Designing a minibinder for a YbjN domain-containing protein

The binder covers the face of a beta sheet, along with neighbouring loops and part of a helix, on a YbjN domain-containing protein from a Geminicoccaceae bacterium. This surface mixes hydrophobic side chains with charged ones. All structures and outcomes here come from a prediction model, and real binding may differ.

Target sequence: MSAIRMTAMQSLLALALSVMNAGPLEAEPLIDARDPIVLRDIIARYGTAFLMIDIHGDPLIEGRIDGQQFRVHFHECVDGADCKMLGFRRSWVRPELTLERINRWNNERLFGVATLDPGGASTIGLDVNLDHGVTQANFTETVETWRRLLTEFAAYAEGPTG

Starting binder, 72 residues: DEDDPPFLVDNNVEDVKEFINLDDYDFDNVYTLKSGKEVKYAKTKDGGYILLVNNDTLEDFLEIIKLVKKLK

The predicted pose of the binder on its target:
């Protein structure tokens, strides 16, 4: 370790001069759930999306991708602002699904959680932590994942044509 | 989550018409944001509100949240 220090000093000087001659590299800005506008705009690239305010006073995005309507709920908010987490949700009122089929879906997928309520509605959900931020590219991949879940679970939940 | 108002409509009125029939509501009330944009709003049967605005900024959206709290 001590034999490298003199060489490292000369290398640090050369590296500093190289950085000073190049323009500054900008880190990619992070986005999070404190700015629903940016999140709405990214989702809208895949279909339609518009901002709502739910009955609790929190942001809500109503969206449609590939003909599938869904909602994005905002969580961990302070008076409707400074939210930290999202929940993507789509429900079907008349599915031909059992708890056994729901459990099978959940065991065979990496993302998303399917549930069946006592009234017979099936829901596919994707919860996303955005606290401390993500890149736009990362959130774009989250929306791509949601798009795939929507398509796959819609076919699974609707079953054969009724 | 299948429950309705309050409801903010932004950006593209034609897209919103796929979700809600705007002709069922009376948008006579107007609130002017600090940005100068107008928020047109209507009371719903359930005691909530529908708000029509072209919402492109976080600052406007945060102001709209405060408005909704005053309306409730």

Each round mutates the parent sequence, meaning the best binder so far, and is compared with it. The parent changes only when a variant beats it.

Round 1. What happens when binder Asp10 goes to Asn and Glu18 to Arg?

Prediction: The score is essentially unchanged, so the parent stays. Loop residue 10 loses its salt bridge to target Arg40 but still touches target Phe50. Residue 18, in the first helix, trades its bridge to target Arg64 for a graze of target Thr48. Neither charge pair seems essential here.

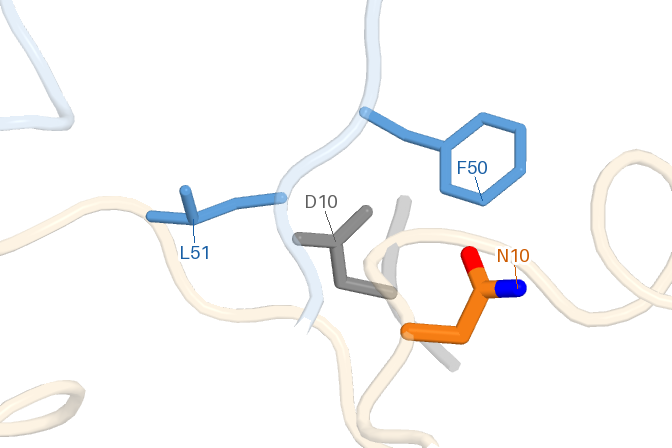
Asp10 to Asn near target Phe50 and Leu51, old binder overlaid on the new pose, with the old side chain gray, the new orange and target residues blue. In every panel, a dashed line is a polar contact in that particular model; some don't hold up in repeat predictions, and the text doesn't count them.

Round 2. How does the binder fare with loop residues Phe7 and Leu8 both changed to Tyr?

Prediction: It ties with the parent, which is kept. Tyr7, like Phe7, only skims the target. Tyr8 adds target Phe50 to an existing contact with target Met52, while binder Asn55 loses its backbone hydrogen bond to target Arg40. Gain and loss may cancel.

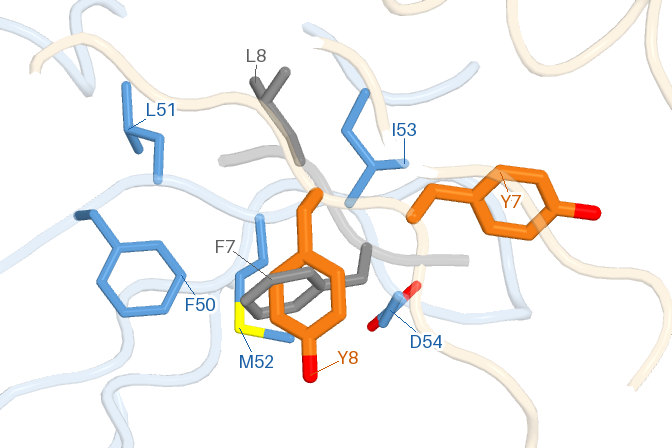
Phe7 to Tyr and Leu8 to Tyr along target Phe50 through Asp54.

Round 3. What follows from Val16 to Gln and Phe19 to Asp in the first helix?

Prediction: Predicted binding is weaker, and the pair is dropped. Both original residues rest on target Phe50, with Phe19 also reaching target Glu62, Arg64 and Gln69. Neither replacement holds a contact, and the binder moves. Polar groups probably cover this aromatic patch poorly.

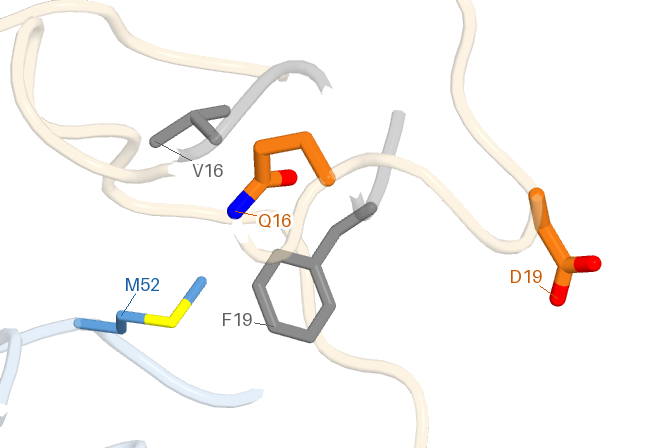
Val16 to Gln and Phe19 to Asp with target Met52, old binder overlaid.

Round 4. What is the effect of Asn54 to Lys and Lys72 to Arg, both in loops?

Prediction: The variant is superior by the score and becomes the parent. Residue 54 has no lasting contact either way. Residue 72 exchanges a hydrogen bond to the target's Ile55 backbone for a light touch, and binder Glu18 loses its salt bridge. These contacts do not explain the gain.

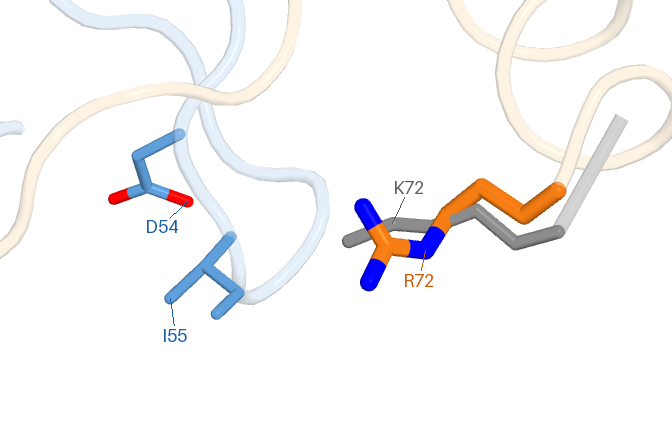
Lys72 to Arg beside target Asp54 and Ile55.

Round 5. What does the loop mutation Asp28 to Ser do?

Prediction: The score holds level, and Asp28 stays. Neither side chain engages the target, which probably explains the indifference.

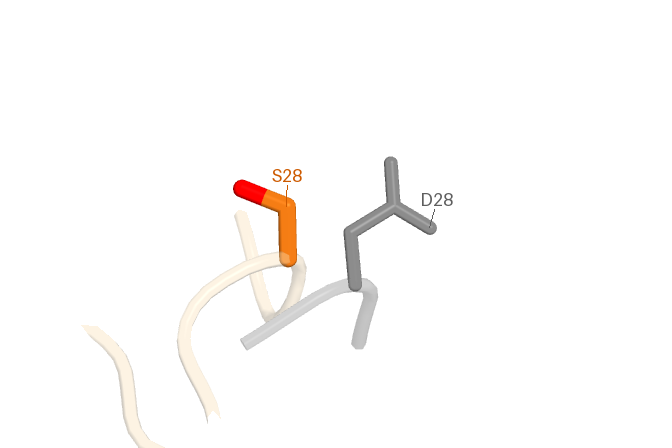
Asp28 to Ser, with no target residue close enough to draw.

Round 6. How does the second helix respond to Ile65 to Phe?

Prediction: The variant is far inferior by the score and is discarded. Phe65 meets target Ile53 and Gly80 just as Ile65 does, and binder Phe61 gains target Ile37. The contacts alone do not explain the drop, though a rigid ring may fit this spot badly.

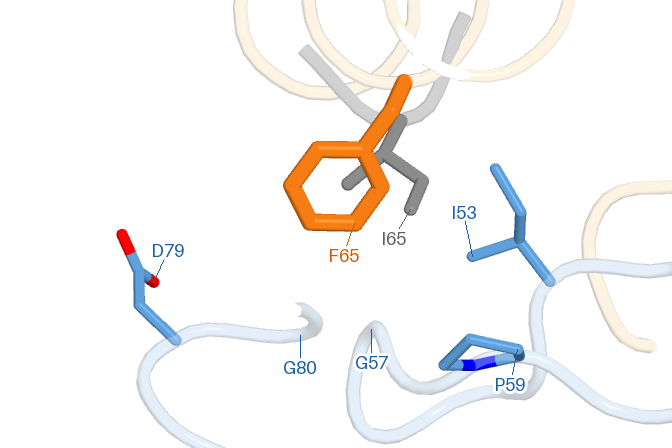
Ile65 to Phe among target Ile53, Pro59 and Gly80.

Round 7. What about Ile65 to Tyr, together with Phe7 to Met?

Prediction: Predicted binding is much weaker, so neither is kept. Residue 7 retains a backbone hydrogen bond with target Ile53. Tyr65 keeps the old contacts, adds target Gly57 and Asp79, and hydrogen-bonds to the latter's backbone. Given round 6, the ring is the likelier culprit, despite its extra contacts.

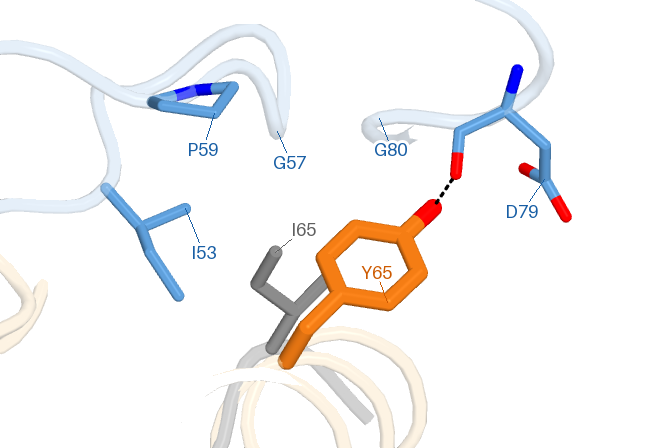
Ile65 to Tyr among target Ile53, Gly57, Asp79 and Gly80.

Round 8. Where do Asp10 to Glu and Val16 to Ile leave the design?

Prediction: It scores about the same, and the parent stands. Glu10 gives up faint contacts with target Phe50 and Leu51. Ile16 sits on target Phe50 as Val16 does, suggesting that either branched hydrophobic side chain serves.

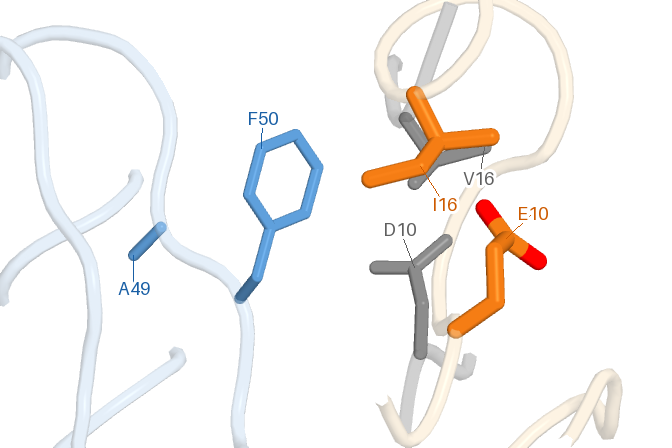
Asp10 to Glu and Val16 to Ile near target Ala49 and Phe50.

Round 9. What comes of Leu58 to Asn in the second helix?

Prediction: Predicted binding hardly changes, so Leu58 remains. Asn58 preserves the contact with target Asp35 and adds a hydrogen bond to the target's Arg34 backbone. This polar edge apparently accepts either chemistry.

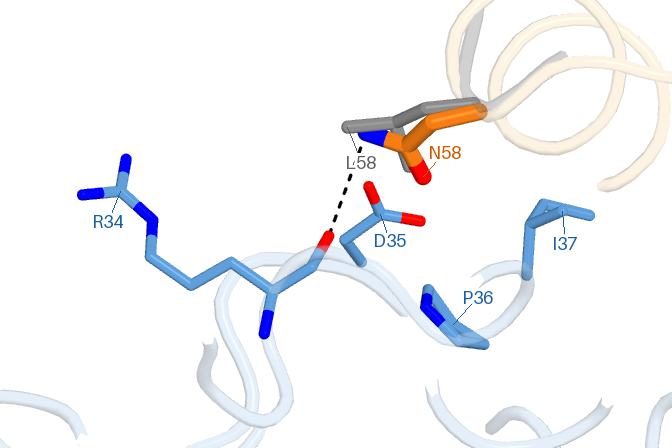
Leu58 to Asn beside target Arg34 and Asp35.

Round 10. How does Asp15 to Glu, in the first helix, compare?

Prediction: It is neither superior nor inferior by the score, and is left behind. The longer side chain keeps its charge and touches target Thr48 instead of Phe50, seemingly an even trade.

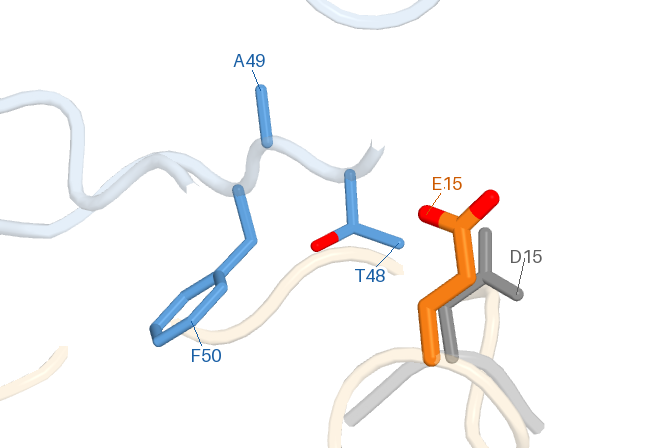
Asp15 to Glu near target Thr48 and Phe50.

Round 11. What results from the loop mutations Leu8 to Met and Asp56 to Tyr?

Prediction: The result is a draw, leaving the parent in place. Met8 extends from target Met52 to Phe50. Where Asp56 only brushes the target, Tyr56 lies against target Ile37 and Leu51 and hydrogen-bonds to target Arg40. Binder Val16 loses target Phe50, perhaps offsetting these gains.

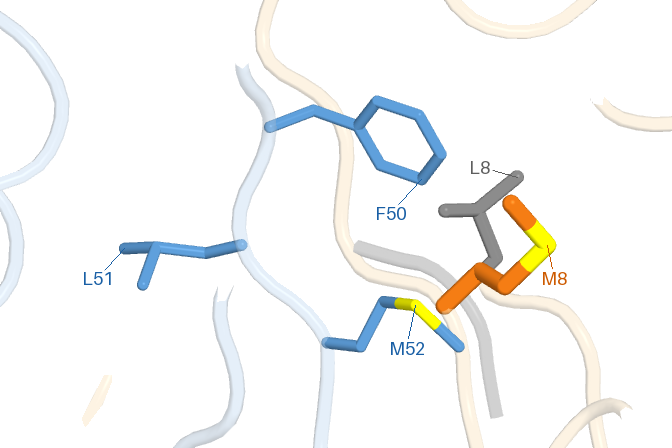
Leu8 to Met near target Phe50 and Met52.

Round 12. What does Ile64 to Leu do in the second helix?

Prediction: Predicted binding is stronger, making this the new parent. Either side chain only grazes target Ile53, but the binder repositions. Binder Asp46 forms a salt bridge with target Arg71, while binder Tyr49 makes a backbone hydrogen bond with target Ile53 and binder Leu51 settles against that residue. The benefit is probably indirect.

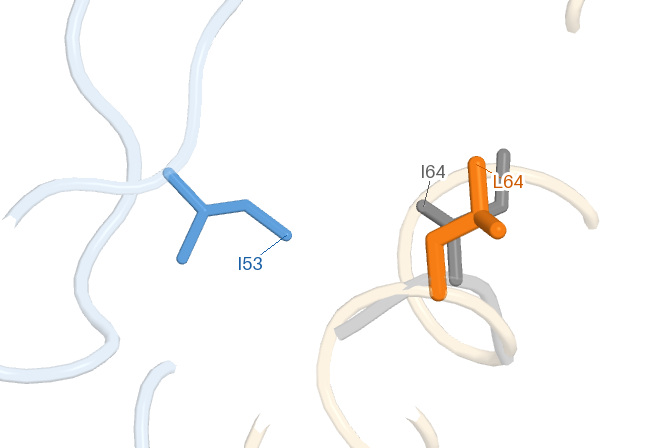
Ile64 to Leu beside target Ile53.

Round 13. How do the loop mutations Leu8 to Tyr and Val9 to Ala fare?

Prediction: The pair is inferior by the score and is dropped. Residue 8, previously free, now touches target Phe50 and Met52. Residue 9 leaves target Arg40 and Asp41 for a backbone hydrogen bond with target Leu51. The binder moves and forfeits the contacts gained in round 12, which may explain the decline.

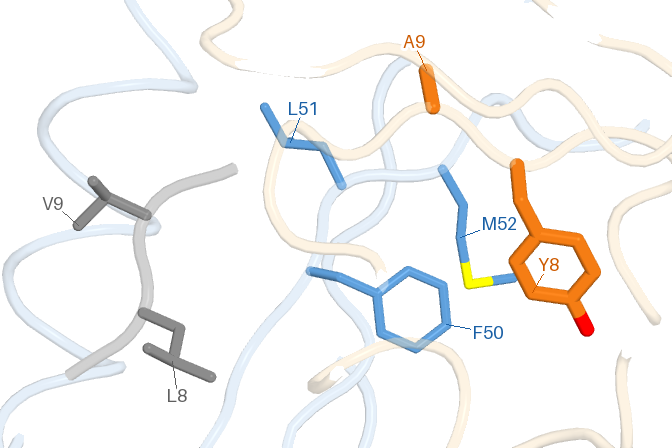
Leu8 to Tyr and Val9 to Ala near target Phe50, Leu51 and Met52, old binder overlaid.

Round 14. What happens with Thr57 to Asp in a loop and Phe61 to Glu in the second helix?

Prediction: Predicted binding is far weaker, and the parent is retained. Residue 57 brushes target Ile37 either way. Phe61 spans target Pro36, Leu51, Ile53 and Pro59, whereas Glu61 reaches only Pro36. The binder shifts and loses the round 12 contacts. A charge on this hydrophobic patch is the probable cause.

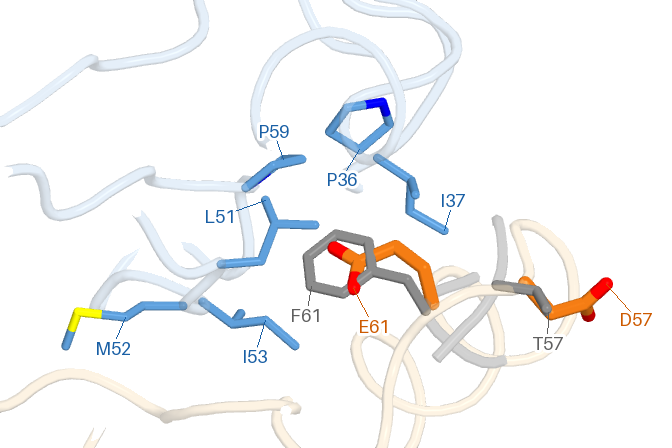
Thr57 to Asp and Phe61 to Glu near target Pro36, Ile37, Leu51, Ile53 and Pro59.

Round 15. What follows from Gly47 to Ser, in a strand, and Ile65 to Glu?

Prediction: By the score this is much inferior, so both are discarded. Ser47 loses slight contacts with target Asp54 and Ile55. Glu65 keeps target Ile53 and Gly80 but loses Pro59, and the round 12 contacts vanish. A carboxylate probably suits this nonpolar spot poorly, though Ser47 may contribute.

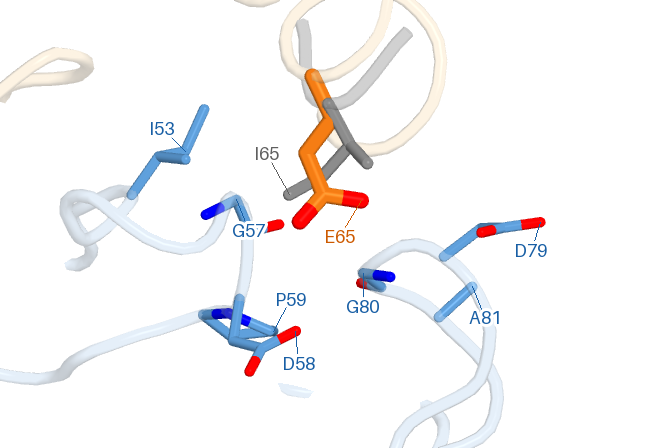
Ile65 to Glu among target Ile53, Pro59 and Gly80.

Round 16. What is the effect of Ile20 to Tyr, in a loop, with Leu58 to Val?

Prediction: The variant is superior by the score and takes over as parent. Ile20 makes no lasting contact, but Tyr20 lies across target Phe50 and Met52 and hydrogen-bonds to target Glu62 and Arg71. Val58 keeps target Asp35, and binder Glu18 regains its salt bridge. Tyrosine's ring and hydroxyl plausibly suit this mixed surface, although neither mutation is tested alone.

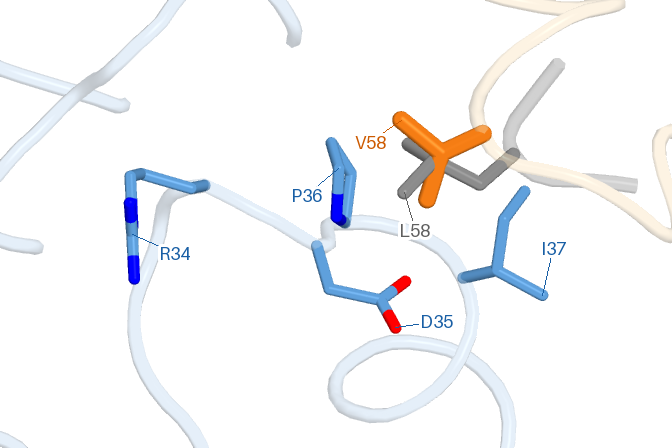
Leu58 to Val beside target Asp35 and Pro36.

Round 17. How does Asp56 to Tyr fare by itself?

Prediction: Predicted binding is much weaker, so Asp56 stays. Tyr56 again turns a glancing contact into packing against target Ile37 and Leu51, now without the hydrogen bond to target Arg40. The binder moves, and its Phe19 loses target Thr48 and Gly63. The contrast with round 11 suggests that this ring's effect depends on the surrounding sequence.

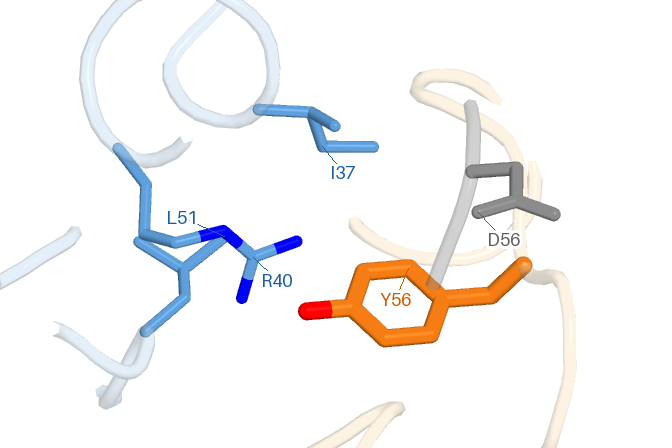
Asp56 to Tyr near target Ile37, Arg40 and Leu51, old binder overlaid.

Round 18. What does Glu18 to Ile do?

Prediction: It is far inferior by the score and is not kept. Glu18 hydrogen-bonds to target Thr48 and holds target Arg64 through both a backbone hydrogen bond and a salt bridge. Ile18 loses all of this, and the displaced binder's Val16 leaves target Phe50. Since Arg is tolerated in round 1, a long polar side chain may matter more than its charge, though the parents differ.

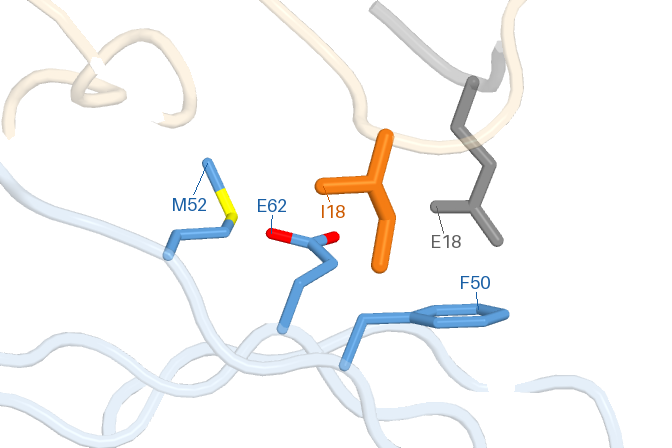
Glu18 to Ile with target Phe50, Met52 and Glu62, old binder overlaid.

Round 19. What comes of Asp15 to Asn and Val16 to Asp?

Prediction: Predicted binding is far weaker, and the parent stands. The two positions let go of target Thr48 and Phe50 respectively, the binder moves, and its Glu18 loses hydrogen bonds. As in round 3, a polar residue 16 is a plausible but unisolated cause.

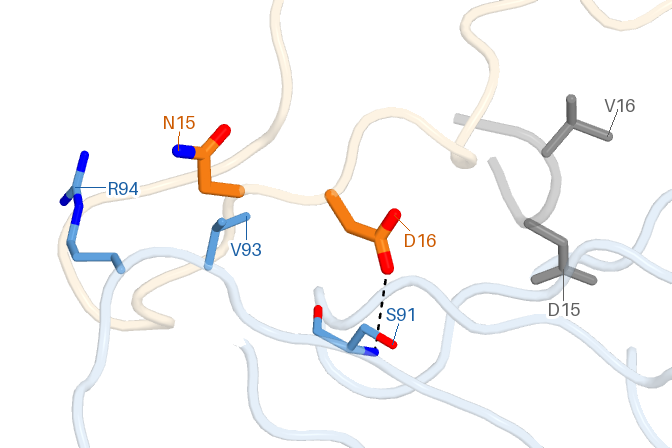
Asp15 to Asn and Val16 to Asp with target Ser91, Val93 and Arg94, old binder overlaid.

The best design comes from round 16 and carries Ile20 to Tyr, Asn54 to Lys, Leu58 to Val, Ile64 to Leu and Lys72 to Arg. It is far superior to the start by the score, and its interface is predicted with confidence.

Final binder: DEDDPPFLVDNNVEDVKEFYNLDDYDFDNVYTLKSGKEVKYAKTKDGGYILLVKNDTVEDFLELIKLVKKLR

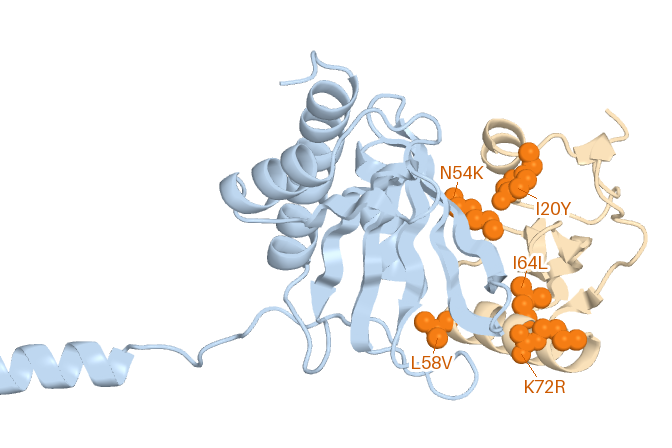
The final complex, target pale blue and binder pale orange, with side chains that differ from the start as orange spheres.

The predictions favor covering two hydrophobic patches on this target. Around target Phe50 and Met52, they favor binder Val or Ile at 16, Phe at 19 and Tyr at 20, whose hydroxyl can reach the charged rim. Around target Ile53 and Pro59, they favor binder Phe61 and Ile65, with Leu at 64 apparently helping the binder's strand to pair with the target's. Binder Glu18, Asp46 and Lys69 supply modelled salt bridges to target Arg64, Arg71 and Asp79, while binder positions 10, 28 and 58 appear tolerant.

The predictions argue against polar or acidic residues at binder positions 16, 19 and 61, rings or Glu at 65, Ile at 18 and, in the final design, Tyr at 56. Added contacts often bring no predicted gain, especially when established ones are lost elsewhere.